Designing a minibinder against a fruit fly glutaredoxin domain

The target is the glutaredoxin domain of the Drosophila melanogaster cysteine-rich protein CG31559: NAKNFKEKDLGKVVLYTTSMGIIRETYTKCANVKQILRTLLVKFEERDVFMSVEYQAEMRQRMQSGQVRVPQLYVEGQHIGDAETVERMNESGELRQLLKPYKSMA

The starting binder has 66 residues: PPYDEEKVEELSEEAVEAFRALLEDEDSTFDDILEVNNKYIDEMQKVSGLSIAEGVSLIEYRHFSQ

The site combines the target's helical residues Phe50, Met51, Val53 and Gln56 with loops around its Ile22 and Gln67. The binder lays its second helix across this surface, with its first and third helices alongside. All structures here are computed, and every verdict on binding comes from a prediction rather than a measurement. Each design modifies the baseline, the best binder so far. Residues belong to the binder unless identified as the target's.

Problem: Asn38, in helix 2, rests against target Val53 and hydrogen-bonds to target Gln56. What does N38Q do?

Solution: The modelled interaction gets weaker, and the binder cannot be placed reliably. Glutamine keeps the amide but adds a methylene, which may carry it past its partner.

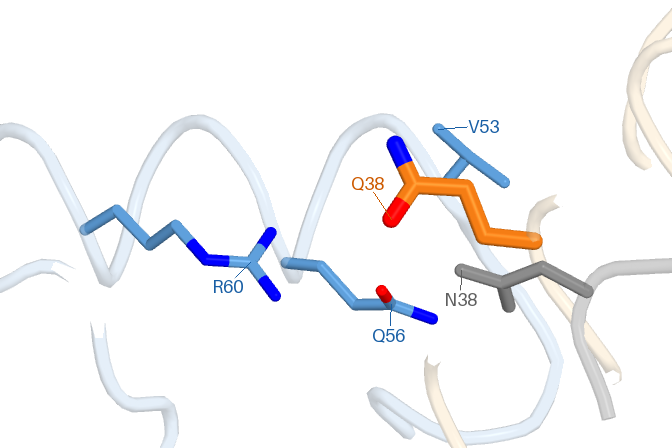
N38Q is shown near target Val53, Gln56 and Arg60, with the old side chain gray, the new one orange and target residues blue. The close-ups each come from a single predicted structure, whose polar contacts are dashed; the description keeps to bonds found in a majority of the models.

Problem: Asp31 in helix 2 touches target Gln67. In helix 3, Ile52 meets target Tyr27 and Gly55 grazes target Gly21. How does D31S+I52T+G55L fare?

Solution: It is predicted to stabilize the complex greatly and becomes the baseline. The binder shifts: Ser31 hydrogen-bonds to target Gln67 and the backbone of target Val68, Thr52 meets target Met51, and Leu55 has no steady partner. Thr29 also bonds to target Gln67, while Val56 and Glu60 reach target Met20. A small hydroxyl may suit the target loop better than a carboxylate, but the three contributions cannot be separated.

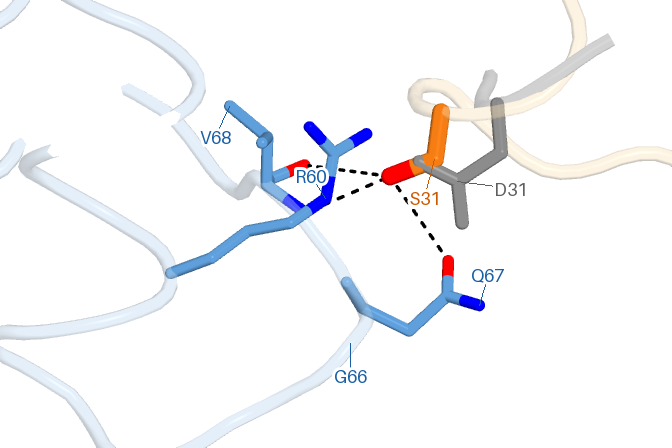
D31S is shown with target Arg60, Gly66, Gln67 and Val68.

Problem: Asn38 still contacts target Val53 and Gln56, and His63 in helix 3 leans on target Ile22. What follows from N38T+H63I?

Solution: The modelled interaction gets much weaker, leaving no dependable arrangement to inspect. Threonine may be too short to reach target Gln56, though either substitution could be responsible.

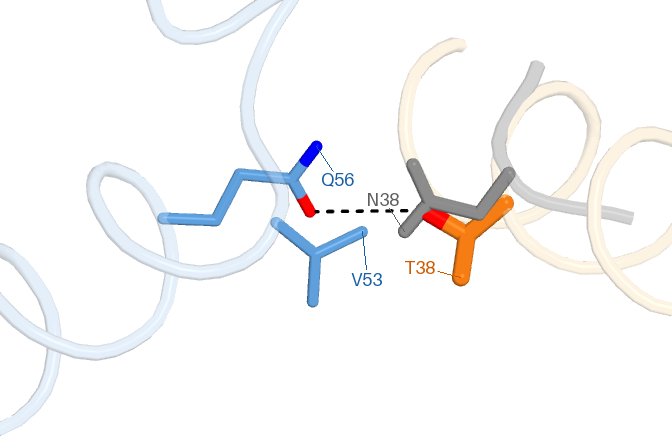
N38T appears beside target Val53 and Gln56.

Problem: Loop residue Thr29 bonds to target Gln67. In helix 2, Leu34 nestles among target Val49, Phe50, Gln56 and Val68, and Glu35 forms a salt bridge with target Arg60. What about T29S+L34H+E35D?

Solution: This design is predicted to destabilize the complex severely, and its placement is uncertain. Polar histidine plausibly fits poorly in a largely hydrophobic pocket, and the shorter aspartate may strain the salt bridge.

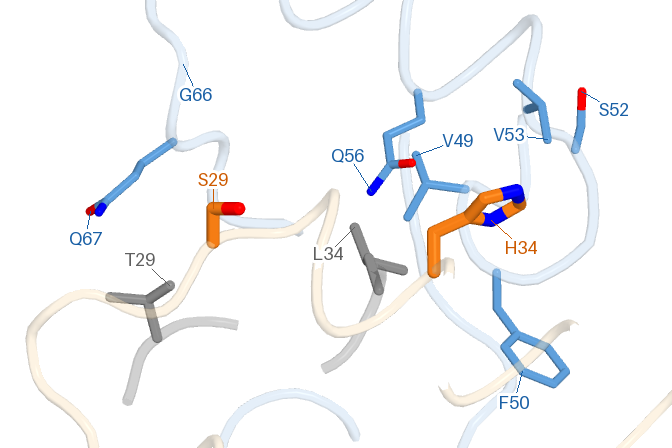
L34H and T29S are drawn with target residues including Val49, Phe50, Gln56 and Gln67.

Problem: Phe30, in helix 2, contacts target Ile23, Thr26, Val49, Phe50, Val68 and Val70. What happens with F30M?

Solution: The modelled interaction is about unchanged, and the baseline stays. Methionine gives up target Val49 and Val68 but keeps the rest, while Ser31 loses its packing against target Gln67. A flexible hydrophobic chain seems an adequate replacement for the ring.

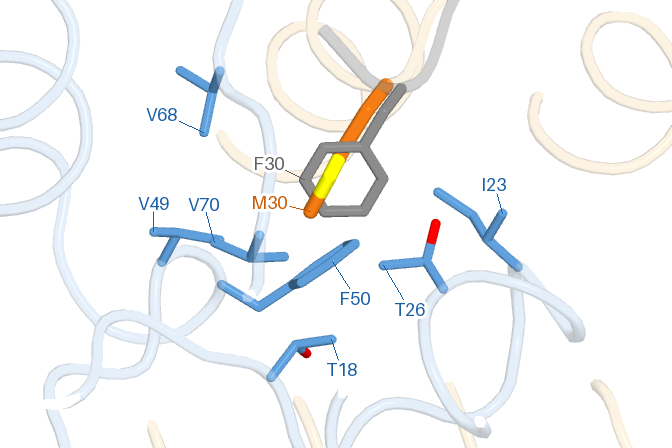
F30M is shown among target residues including Ile23, Thr26, Phe50 and Val70.

Problem: Asn38 bonds to target Gln56. In helix 3, Glu60 touches target Met20 and bonds to the backbone of target Gly21, a residue Phe64 also contacts. What does N38S+E60V+F64S do?

Solution: The modelled interaction gets far weaker, with no trustworthy binding geometry. Valine's side chain cannot hydrogen-bond, and both serines are smaller than what they replace, so several losses may add up.

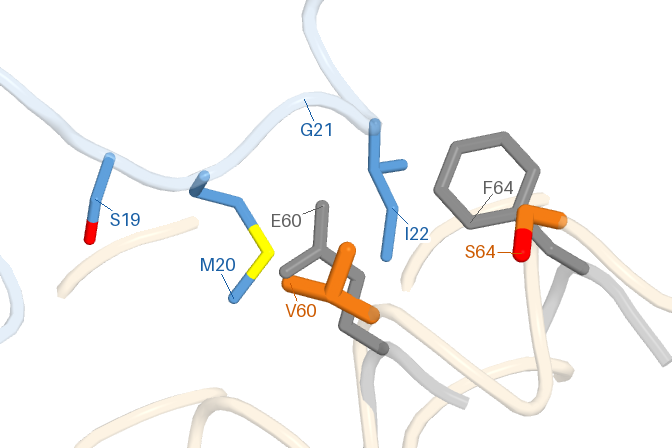
E60V and F64S appear with target Ser19, Met20, Gly21 and Ile22.

Problem: Glu35 pairs with target Arg60, Thr52 touches target Met51, and Glu60 engages target Met20 and Gly21. How does E35T+T52L+E60Y compare?

Solution: A large destabilization is predicted, and the new contacts cannot be trusted. Removing the salt bridge or crowding the target loop with tyrosine could each contribute.

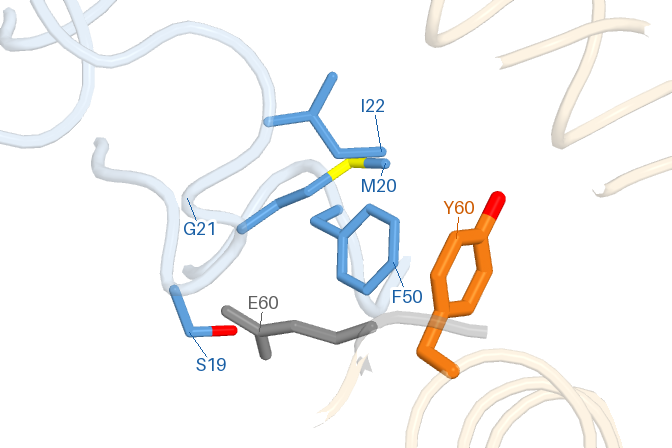
E60Y is drawn with target Ser19 through Ile22 and Phe50.

Problem: Glu17, in helix 1, makes no lasting target contact, while Phe30 occupies the patch around target Phe50. What comes of E17T+F30M?

Solution: The modelled interaction gets stronger, and both substitutions enter the baseline. Met30 touches target Ile23, Thr26, Phe50 and Val70, and Thr17 has no steady partner. Since F30M alone is neutral, the gain seems to need E17T, by itself or in combination, but the contacts do not explain it.

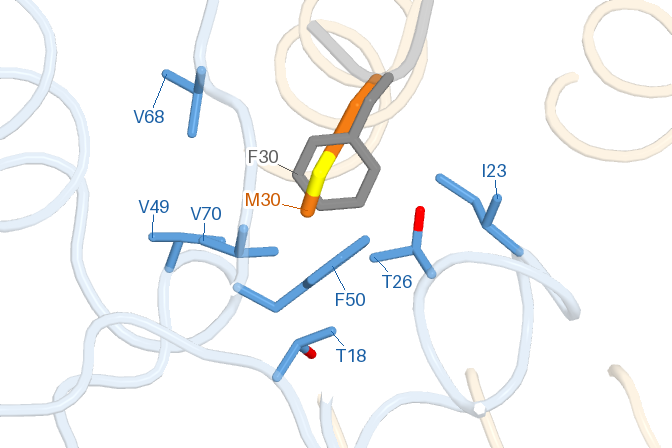
F30M appears with target residues including Ile23, Thr26, Phe50 and Val70.

Problem: Leu23, in helix 1, lies against target Ile22. What is the effect of L23N?

Solution: It is predicted to destabilize the complex. Asn23 bonds to the backbone of target Ile22 and Val56 gains target Phe50, but His63 loses target Ile22. The new hydrogen bond apparently does not repay the lost hydrophobic packing.

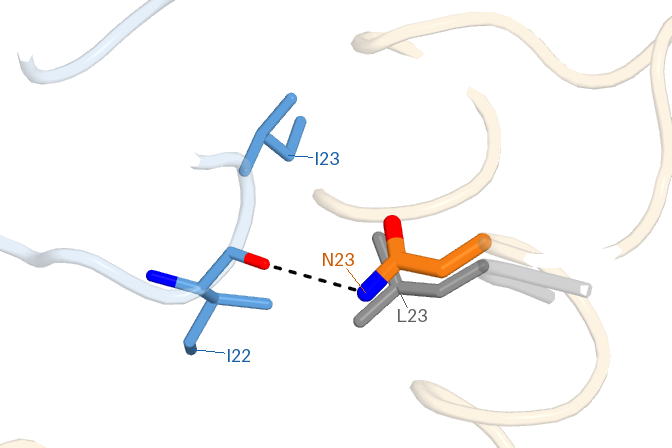
L23N is shown beside target Ile22 and Ile23.

Problem: Asn38 touches target Val53 and bonds to target Gln56. What does N38T do alone?

Solution: The modelled interaction gets much weaker. Thr38 keeps the contact with target Val53 but loses the hydrogen bond. With glutamine also faring worse, this suggests that the position needs an amide at just asparagine's reach.

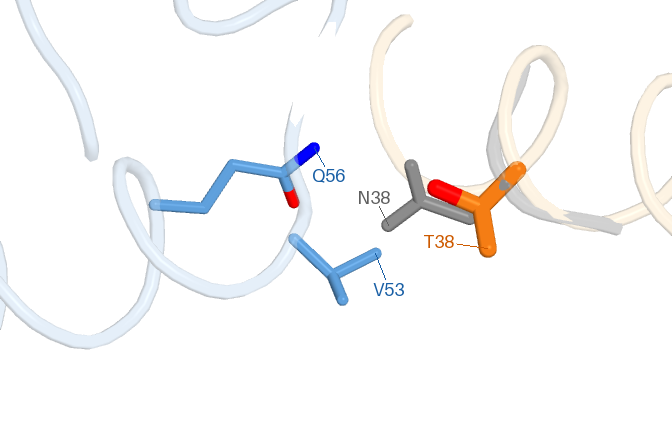
N38T is drawn with target Val53 and Gln56.

Problem: Phe19, in helix 1, also rests on target Ile22. How does F19L fare?

Solution: Predicted stability stays about level, so the baseline keeps Phe19. Leucine still meets target Ile22, suggesting that the ring is dispensable. Elsewhere gains and losses may cancel: Phe64 reaches target Ile22, for example, while Met30 leaves target Ile23.

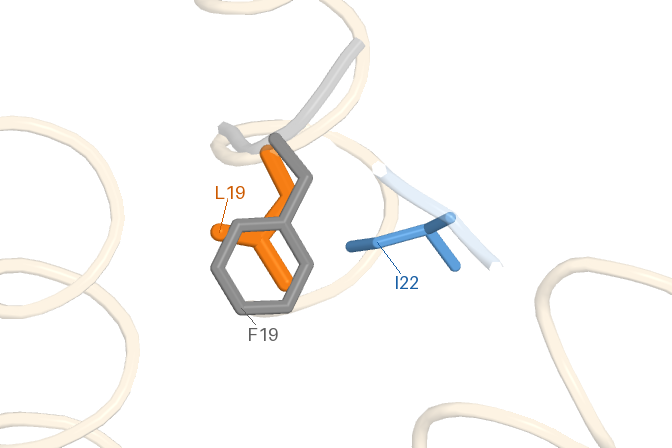
F19L appears next to target Ile22.

Problem: Phe19, Leu23 and His63 all gather around target Ile22. What happens with F19V+L23F+H63I?

Solution: The design is predicted to destabilize the complex sharply, and no reliable arrangement emerges. All three new side chains are hydrophobic, so shape probably matters here as well, although no single substitution can be blamed.

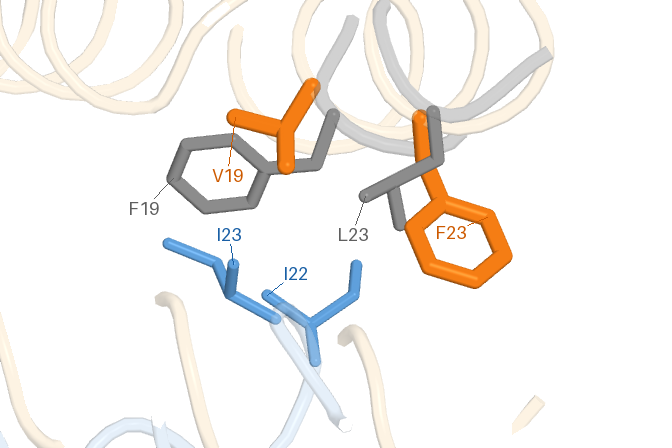
L23F and F19V are shown with target Ile22 and Ile23.

Problem: Leu23 presents a branched side chain to target Ile22. What about the unbranched alternative, L23M?

Solution: The modelled interaction gets far weaker. Met23 only brushes target Ile22, and His63 again loses its contact there. Both polar and hydrophobic replacements disturb this cluster, so leucine's shape may help organize it.

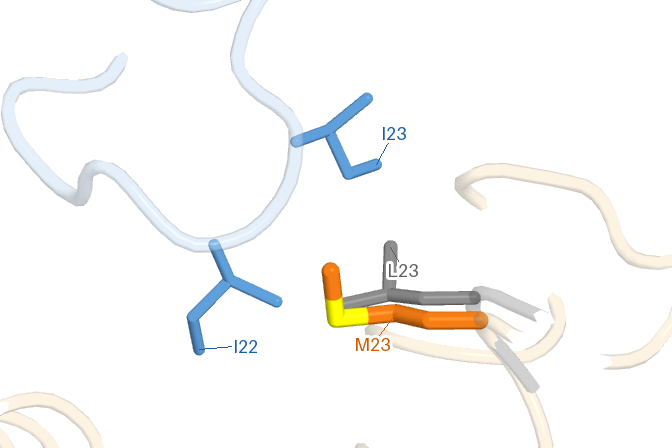
L23M is drawn beside target Ile22 and Ile23.

Problem: Ser31 bonds to target Gln67 and Val68, and Ile33, also in helix 2, touches target Ile23 and Phe50. What does S31L+I33F do?

Solution: The modelled interaction holds roughly steady, and neither substitution is kept. Leu31 lies against serine's former partners, and Phe33 retains isoleucine's. Hydrogen bonds from positions 29 and 31 disappear, but added packing, including Phe19 against target Met20 and Phe50, may compensate.

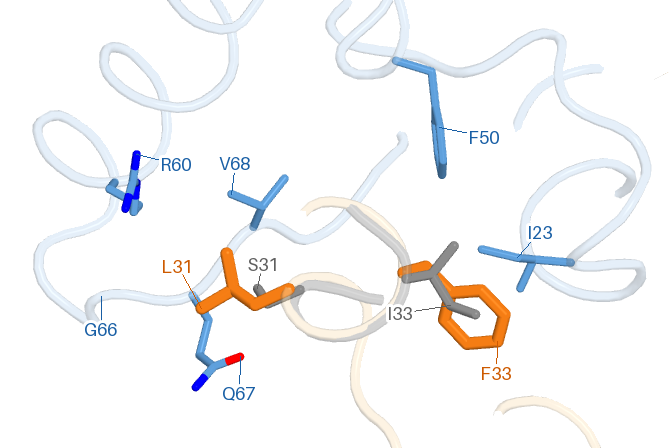
S31L and I33F appear with target residues including Ile23, Phe50, Gln67 and Val68.

Problem: His63 sets its ring against target Ile22. What follows from H63F?

Solution: This substitution is predicted to stabilize the complex greatly and joins the baseline. Phe63 keeps the contact, Phe64 now reaches target Ile22 too, and Ser31 gains a bond to the backbone of target Gly66. A nonpolar ring likely suits isoleucine's hydrocarbon surface better than polar imidazole does.

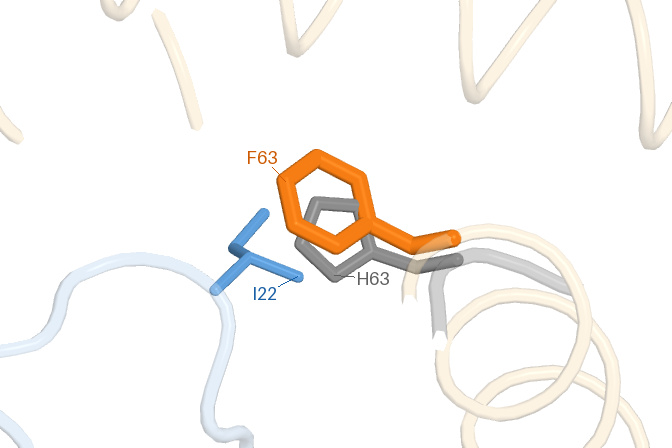
H63F is shown beside target Ile22.

Problem: Neither Ser12 in helix 1 nor Ile41 in helix 2 consistently touches the target in this baseline. How does S12A+I41V compare?

Solution: Predicted stability is essentially unchanged, and the baseline stands. Ala12 and Val41 also lack steady partners, which probably explains why these modest changes are tolerated.

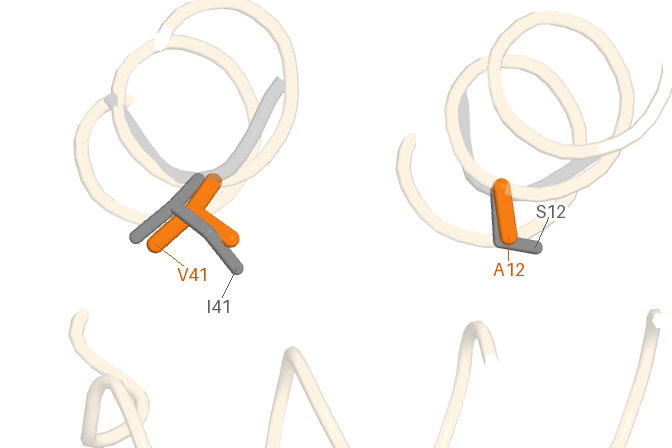
S12A and I41V are shown with no target residue near enough to draw.

Problem: Asn37, in helix 2, touches target Phe50 and bonds to its backbone. In helix 3, Val56 meets target Met20 and Met51, and Phe64 covers target Gly21 and Ile22. What comes of N37W+V56F+F64Q?

Solution: The modelled interaction gets weaker. Trp37 keeps the backbone bond and adds target Met20, and Phe56 adds target Ser19 and Phe50. However, Gln64 has no steady partner, Thr29 leaves target Gln67, and Met30 leaves target Phe50. These losses may outweigh what the larger rings gain.

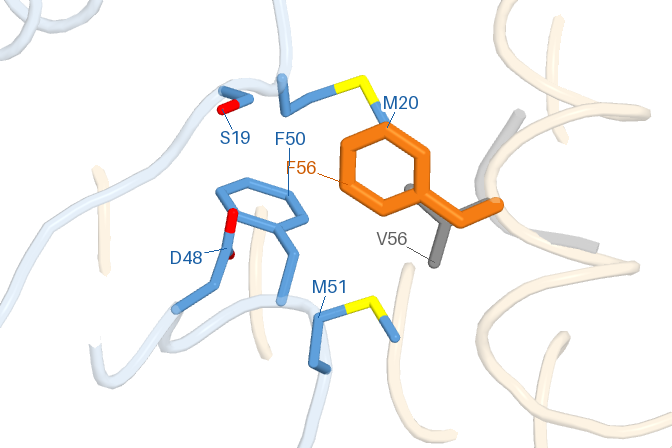
V56F is drawn with target Ser19, Met20, Asp48, Phe50 and Met51.

Problem: Glu5, in helix 1, has no regular target partner. What does the charge reversal E5K do?

Solution: It leaves the modelled interaction much the same and is not kept. Lys5 likewise makes no steady contact. Thr29 loses target Gln67 and Ser31 its bond to target Gly66, suggesting that those contacts are not essential.

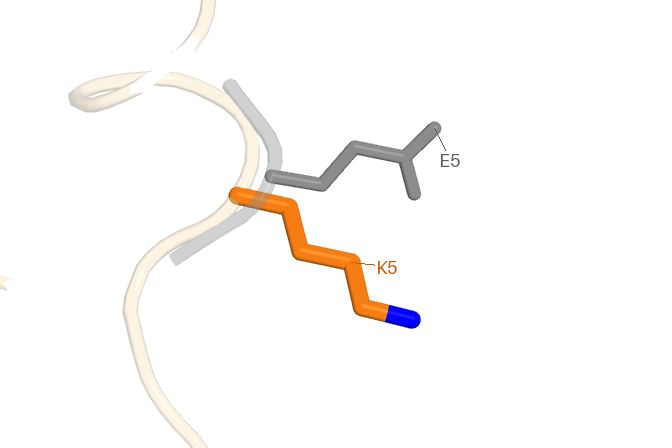
E5K appears with no target residue close enough to draw.

Problem: Met30 now touches target Phe50 and Val70, Leu34 sits among target Val49, Phe50, Gln56 and Val68, and Thr52 meets target Met51. How does M30F+L34I+T52K fare?

Solution: It is predicted to destabilize the complex greatly. Phe30 regains its broad contacts and Lys52 still meets target Met51, but Ile34 misses target Val68 and Asn38 loses target Val53. Isoleucine branches closer to the backbone and may seat helix 2 less well, though its effect is not isolated.

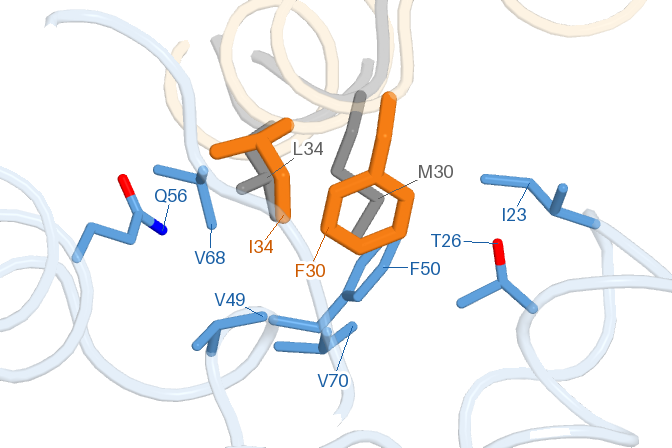
M30F and L34I are shown with target residues including Val49, Phe50, Gln56 and Val68.

The best design overall carries E17T+F30M+D31S+I52T+G55L+H63F, and its confidently modelled interaction is far stronger than the starting binder's: PPYDEEKVEELSEEAVTAFRALLEDEDSTMSDILEVNNKYIDEMQKVSGLSTAELVSLIEYRFFSQ

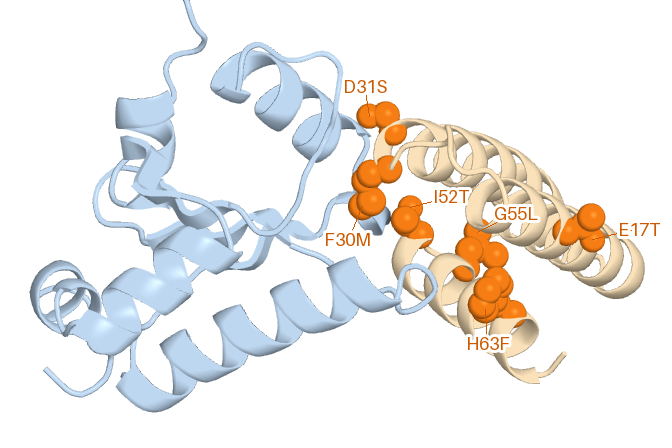
The final complex is shown with the target pale blue, the binder pale orange and the side chains that differ from the start as orange spheres.

What, then, does this target want? Along helix 2, the predictions favor hydrophobic side chains around target Phe50: methionine or phenylalanine at 30, a residue such as isoleucine at 33, and probably leucine at 34. Polar contacts flank them, with Asn38 reaching target Gln56, Asn37 bonding to the backbone of target Phe50, and Ser31 engaging the target's Gln67 loop, where packing may also serve.

Around target Ile22, the predictions favor a fitted nonpolar cluster of Leu23, Phe63, probably Phe64, and phenylalanine or leucine at 19. Thr52, Val56 and Glu60 complete the modelled interface over target Met51 and Met20. The changes they disfavor most clearly are lengthening or shortening Asn38 and replacing Leu23. Combined substitutions also counsel caution at Leu34, Glu35, Glu60 and Phe64, and show that added contacts in one place can come with losses in another.